The target is the phosphocarrier protein HPr from Mycoplasma.

Target sequence: MKSFSYVIKDKVGVHARPANKLVQALSNYKSKVVIKCGEKEANAKSIINLMSLGLQHNSQVEFIVEGEDEDKVVSELPEYLAKENF

Starting minibinder sequence: SFDEAIKRVAKAEKEKGGKGIDENGIRNIVDYLKDEGAVDEDIDEKILAKALLELYKEAPEKAKNANKSVEEQEKLFVRTFKKILEEAKANQ

Structure prediction before any mutation:
């Protein structure tokens, strides 16, 4: 199990469009990915779960990754998120 | 109004144990459904609130759909909500 912290950059928050892009990016990974914000959490591979989380610009979150490719996810995902202004 | 439906649903979900659903999250869902044409602008707020509350009862179903492509998840979600909405309208 691996984890990393991230601060939401999207000025509108994690609505349908950024949620869709993240779910598509994660579809190539086998690991389970959970996003936590305070006491709230979501399965990052579920677009409805993600949108329901209500993450806003500047929310600090933690990505929790567990699976056979977890090392690959934590090495690649932070750069992807930053590049996409997630 | 949409805002009143959103607030009603947020309050009800918080009372059920607060599993990470808040007003902003529900607003994201409503905005998405509006953009997909699944909700008319003139919908009765009580009917919308009833449909949204029923949708959130299916939370375990939403978790199971995470293994599908995003397009399949979106299609299933819109289809499911439309069925729930029709049932809510029929029972008014």
């Amino acid at each position: 199990m691996k984890s990393f912290s991230y601060v939401i950059k999207d000025k509108v928050g994690v609505h349908a469009r950024p949620a869709n892009k993240l779910v598509q990016a994660l579809s190539n990974y086998k690991s389970k990915v959970v996003i936590k914000c305070g006491e709230k959490e979501a399965n990052a591979k579920s677009i409805i779960n993600l949108m329901s989380l209500g993450l806003q610009h500047n929310s600090q979150v933690e990505f929790i990754v567990e699976g056979e490719d977890e090392d690959k996810v934590v090495s690649e995902l932070p750069e992807y998120l930053a590049k996409e202004n997630f | 109004s949409f805002d009143e439906a959103i607030k009603r649903v947020a309050k009800a979900e918080k009372e059920k144990g607060g599993k990470g659903i808040d007003e902003n999250g529900i607003r994201n869902i409503v905005d998405y459904l509006k953009d997909e044409g699944a909700v008319d602008e003139d919908i009765d707020e009580k009917i919308l609130a009833k449909a949204l509350l029923e949708l959130y009862k299916e939370a375990p179903e939403k978790a199971k759909n995470a293994n599908k492509s995003v397009e399949e998840q979106e299609k299933l979600f819109v289809r499911t909500f439309k069925k729930i909405l029709e049932e809510a309208k029929a029972n008014q």

All structures and outcomes here are computed rather than measured, with each mutation's effect inferred from how a structure prediction model rates the interface.

E71D is predicted to be tolerated, ranking about level with the starting binder, which remains the reference. Glu71, in binder helix 4, only grazes target Gln24, and the shorter Asp keeps the charge but makes no consistent contact. There appears to be little to lose here.

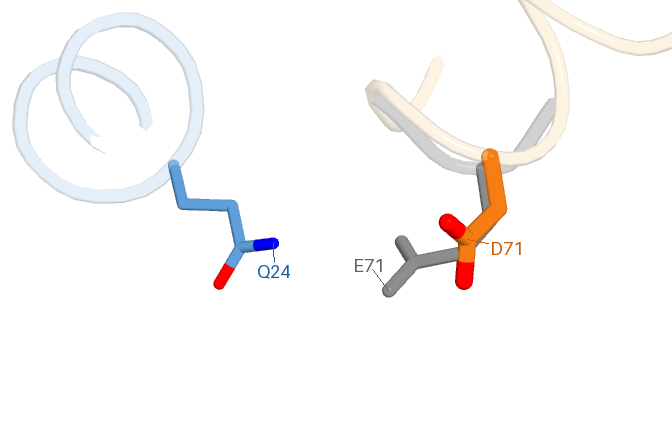
E71D beside target Gln24, with the old side chain in gray, the new one in orange and the target in blue. Dashes in these pictures mark polar contacts in a single prediction; the discussion ignores those that don't recur across predictions.

With G20P/G25A, predicted binding is far weaker. Binder Gly20 sits in a loop that skims target Lys40, Ser52 and Leu53, while Gly25 in helix 2 lies close to target Met51, Ser52 and Gly54. The mutant cannot be placed reliably on the target. Proline may restrict the loop, or the alanine methyl may crowd a close approach, but the effects cannot be separated.

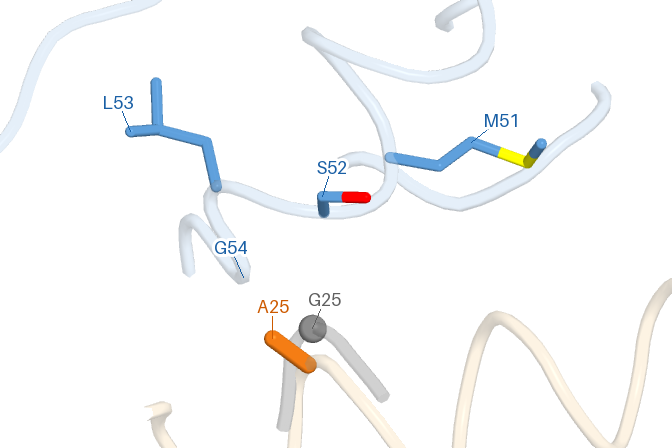
G25A, with the mutant overlaid on the reference pose, near target Met51, Ser52, Leu53 and Gly54.

N28Y is predicted to be severely damaging. Asn28, in binder helix 2, hydrogen-bonds to the backbone of target Val14 and Met51 and rests against His15 and Met51. With Tyr, no credible complex emerges. The large ring probably cannot fit where the compact amide meets the target's main chain.

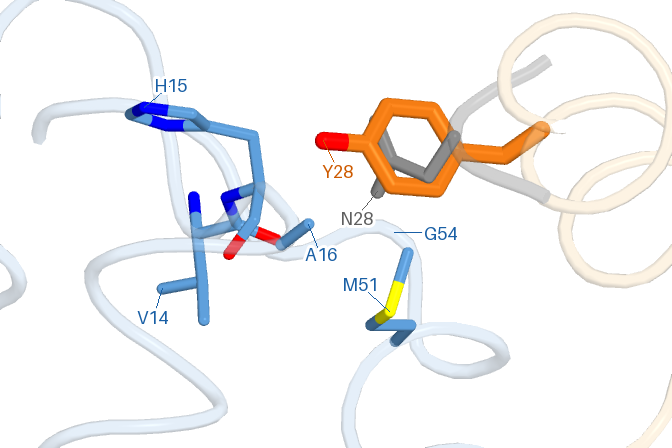
N28Y among target Val14, His15, Ala16, Met51 and Gly54.

N28A sharply decreases predicted affinity, again leaving the binding mode uncertain. Alanine is unlikely to crowd anything, so excess bulk cannot explain both results at this binder position. The likelier common cause is loss of the amide's hydrogen bonds to the target backbone.

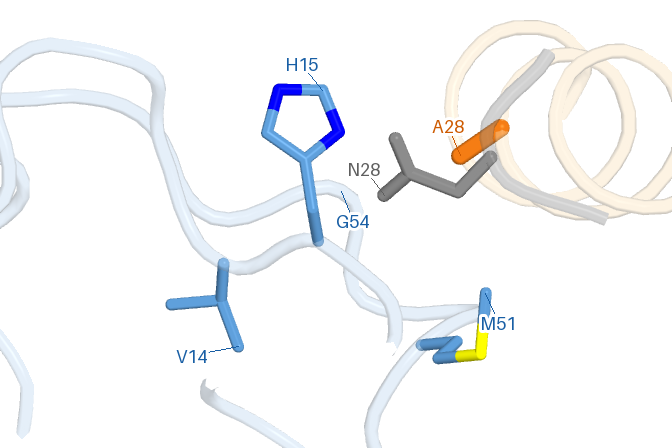
N28A with target Val14, His15, Met51 and Gly54.

F77L is predicted to be advantageous and becomes the reference. Phe77 in binder helix 4 lies against target Ile48, and Leu keeps that hydrophobic contact. Elsewhere, binder Asp22 gains a main-chain hydrogen bond with the backbone of target Ser52. The smaller side chain may let the binder settle more comfortably around target Ile48.

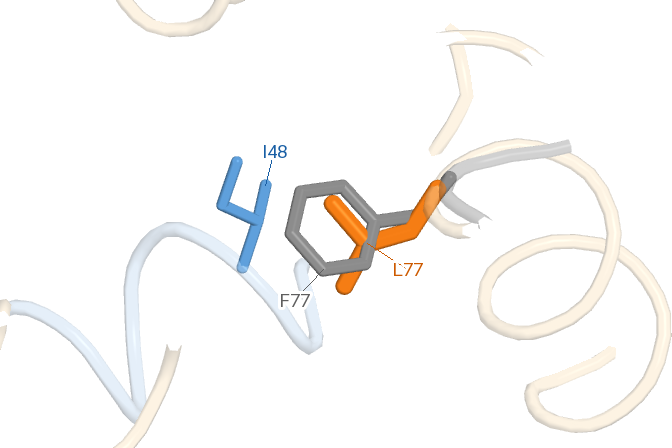
F77L next to target Ile48.

K19M, made on the F77L reference, gives much weaker predicted binding. Binder loop residue Lys19 brushes target Glu39, Lys40 and Glu41, and the Met mutant has no dependable placement. Methionine is similar in length but uncharged, so a lost attraction to the glutamates is plausible, although such light contacts do not fully explain so large a drop.

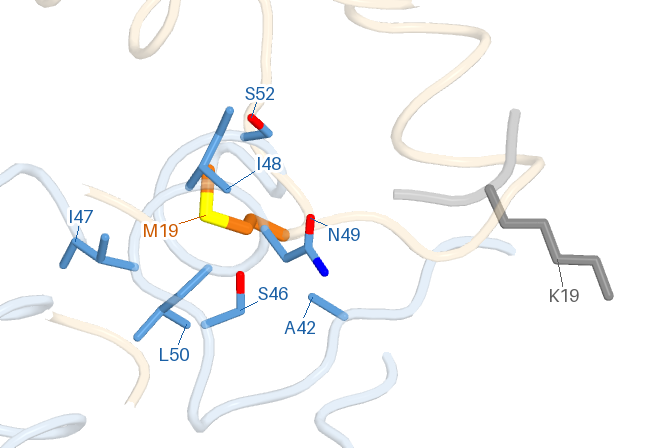
K19M, with the mutant overlaid on the reference pose, shown with target residues including Ala42, Ser46, Ile48, Asn49 and Ser52.

For N28A/Q73F, predicted affinity decreases steeply, and the complex is poorly defined. Besides removing the Asn28 amide, this mutant replaces Gln73 in binder helix 4, which hydrogen-bonds to the backbone of target Lys45 and Ile47 and leans on Ile47. A Phe side chain cannot make those bonds. However, N28A alone is already very damaging in the starting binder, so the cost of Q73F is unknown.

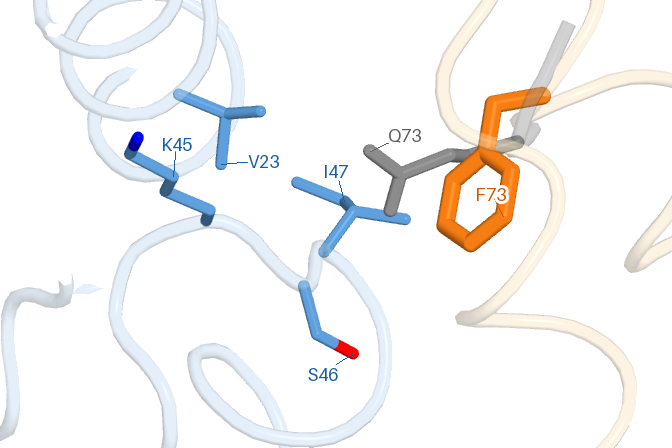
Q73F, with the mutant superimposed on the reference pose, beside target Val23, Lys45, Ser46 and Ile47.

L55V is predicted to be highly damaging. Binder Leu55 reaches from helix 3 to target Ile48, whereas the Val mutant finds no convincing position on the target. Valine is shorter, branches near the backbone and is less suited to helices, so it may miss Ile48 or disturb the binder's own packing.

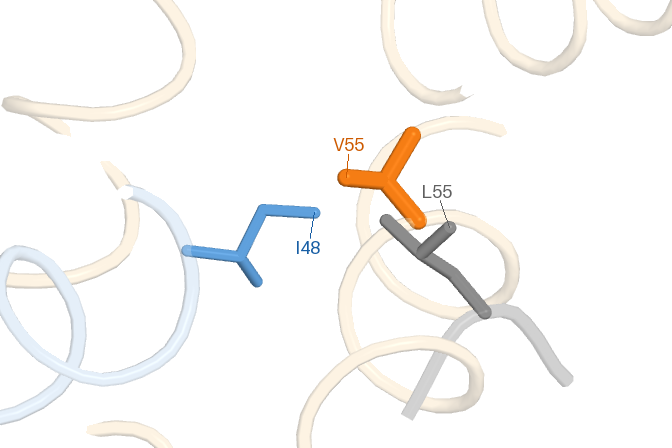
L55V facing target Ile48.

A63T makes predicted binding far weaker. Ala63, in binder helix 3, makes glancing contact with target Asn43, Ser46 and Asn49. Those polar neighbors might seem to suit a hydroxyl, yet the Thr mutant cannot be modelled in place with confidence. The gap may be too narrow for a branched side chain.

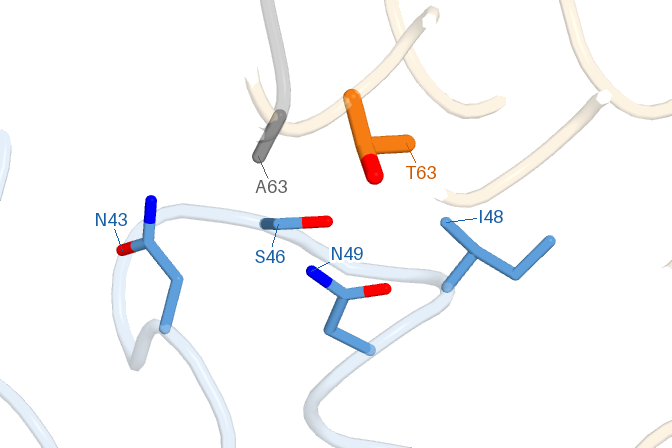
A63T, with the mutant overlaid on the reference pose, near target Asn43, Ser46, Ile48 and Asn49.

G20K/E61D brings a large decrease in predicted affinity, with no trustworthy bound arrangement. Binder Gly20 lies just within reach of target Lys40, Glu41, Asn49, Ser52 and Leu53, while Glu61 in binder helix 3 has no regular partner on the target. Suspicion falls on the long, positive side chain introduced near target Lys40. A need for glycine would also fit G20P/G25A, but neither mutant isolates position 20.

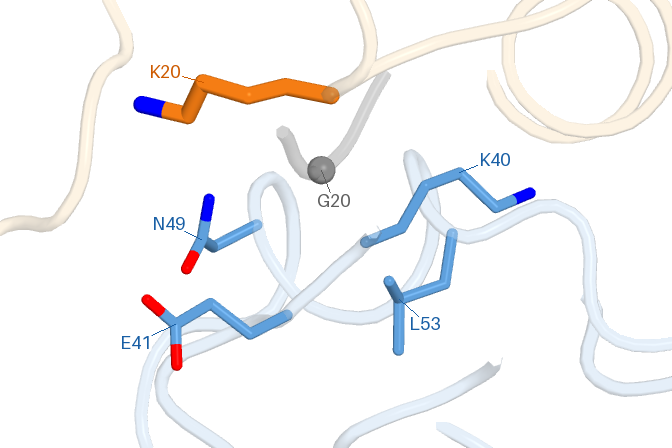
G20K with target Lys40, Glu41, Asn49 and Leu53.

V70T is predicted to be strongly damaging. Val70 in binder helix 4 nestles against target Asn20, Val23 and Ile47. Thr still meets target Asn20 and Ile47, but touches Gln24 instead of Val23. Since the side chains have nearly the same shape, the likely cost is a polar hydroxyl where a methyl suits the hydrophobic surface.

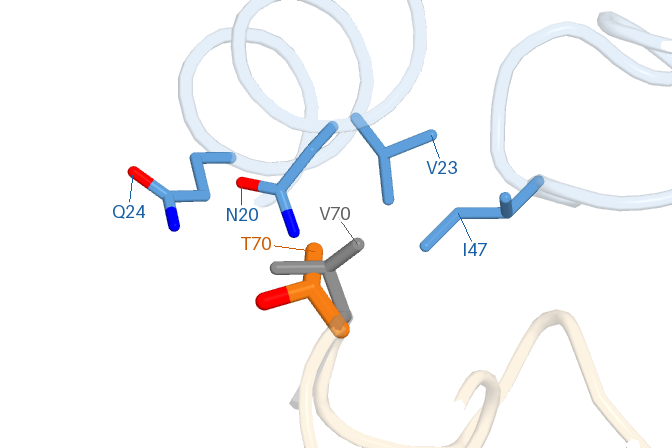
V70T against target Asn20, Val23, Gln24 and Ile47.

With N28I, predicted binding is much weaker, and the binder's placement becomes unreliable. Isoleucine could in principle pack against target Met51, but its side chain cannot bond to the backbone of Val14 or Met51. Aromatic, small and branched replacements all fare badly, which suggests that binder position 28 depends on precisely placed hydrogen bonds.

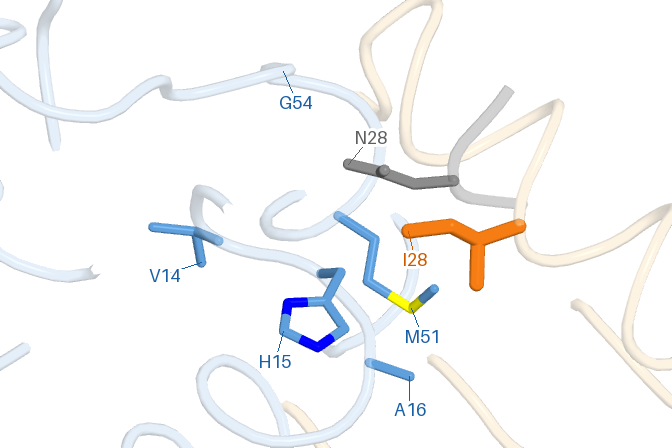
N28I, with the mutant superimposed on the reference pose, among target Val14, His15, Ala16, Met51 and Gly54.

K62L increases predicted affinity and joins F77L in the reference. Lys62, in binder helix 3, touches target Ile48 in the starting complex but has no persistent contact in the F77L background. Leu does pack against Ile48, and this nonpolar pairing apparently outweighs the loss of the main-chain hydrogen bond between binder Asp22 and target Ser52.

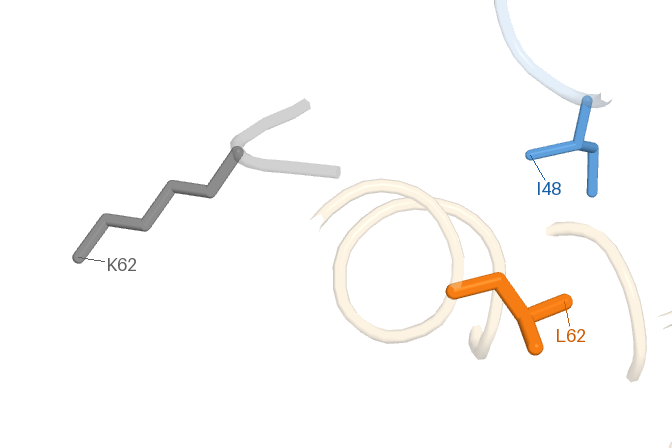
K62L beside target Ile48, with the previous binder overlaid on the new pose.

D22S/Y32F is predicted to be advantageous, and both mutations are carried into the reference. In the binder loop, Asp22 gives up its salt bridge with target Lys40. Ser22 still rests on that lysine, hydrogen-bonds to the backbone of target Leu53 and restores the main-chain bond with Ser52. In helix 2, Phe32 covers target Ala16 and Met51 as Tyr does, so the hydroxyl seems dispensable.

Other contacts shift too. Binder Asn24 leaves target Gln56 and bonds to the backbone of Gly54, binder Tyr56 meets target Ser52, and binder Glu71 hydrogen-bonds to target Gln24. A closer fit of the loop could explain the gain, but neither mutation can be credited alone.

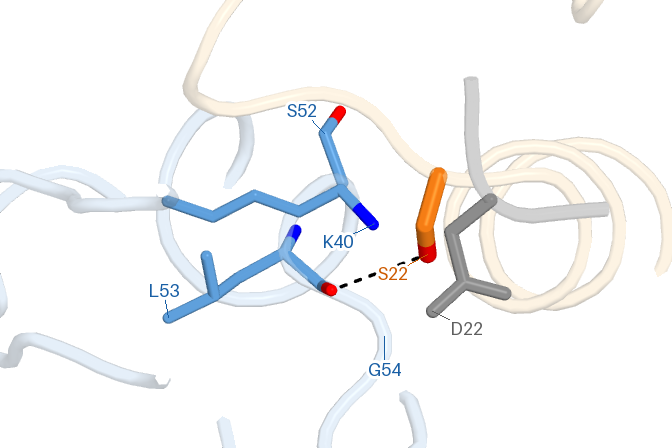
D22S with target Lys40, Ser52, Leu53 and Gly54.

For A59Y/A66S, predicted binding is weaker than for the updated reference. Ala59 in binder helix 3 hardly reaches target Ile48, whereas Tyr lies against Ile48, Asn49 and Ser52 and hydrogen-bonds to Asn49. In the following loop, Ser66 keeps alanine's contacts with target Lys45 and Ser46 and adds a hydrogen bond to Asn43. Meanwhile, binder Tyr56 loses its packing against target Ser52. The new ring may displace a more useful contact, though the responsible mutation is not isolated.

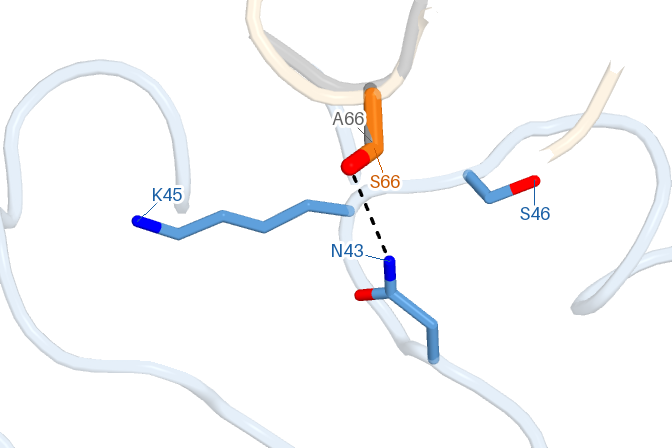
A66S near target Asn43, Lys45 and Ser46.

Y56Q decreases predicted affinity. Tyr56 in binder helix 3 both packs against and hydrogen-bonds to target Ser52, while the replacement Gln holds no lasting contact. The nearby binder loop also loses hydrogen bonds, from Gly20 to the backbone of target Leu53 and from Ser22 to the backbone of Ser52 and Leu53. New contacts of binder Gly20, Ile21 and Asn24, with target Lys40, Ser52 and Gly54 respectively, do not compensate. The tyrosine may therefore help keep the loop aligned.

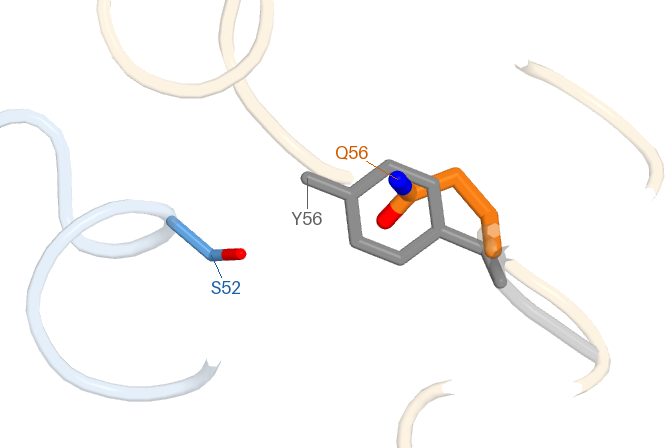
Y56Q beside target Ser52.

The best design overall is D22S/Y32F/K62L/F77L, with a confidently modelled interface and far stronger predicted binding than the start.

Final sequence: SFDEAIKRVAKAEKEKGGKGISENGIRNIVDFLKDEGAVDEDIDEKILAKALLELYKEAPELAKNANKSVEEQEKLLVRTFKKILEEAKANQ

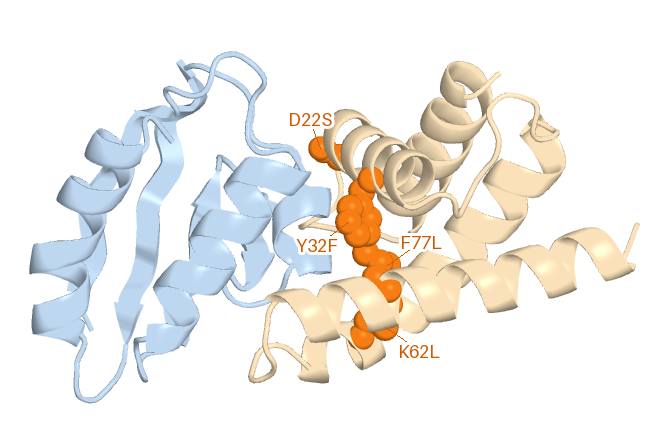
The whole final complex, with the target in pale blue, the binder in pale orange and the side chains that differ from the start as orange spheres.

Against this target, the predictions favor a binder that hydrogen-bonds to exposed backbone while covering the neighboring hydrophobic side chains. The clearest polar preference is Asn at binder position 28, facing the backbone of target Val14 and Met51. Binder Gln73 plays a similar role at target Lys45 and Ile47, though it is not tested alone. Binder Lys19, Gly20, Ser22 and Asn24 engage the target backbone at Glu41 and from Ser52 to Gly54, apparently supported by binder Tyr56.

For packing, the predictions favor Leu at binder positions 55 and 62 near target Ile48, and at 77, although Leu77 is not among the final model's main contacts. They also favor nonpolar Val70 against target Val23 and Ile47. Binder Ile29 and Phe32 cover target Met51, with Phe32 also reaching Ala16.

The predictions disfavor replacing binder Asn28 or Tyr56, shortening Leu55, removing the charge at 19, and placing Thr at 63 or 70. Less certainly, they disfavor adding side chains at Gly20 or Gly25. Extra contacts alone do not ensure stronger predicted binding, particularly when existing ones are lost in exchange.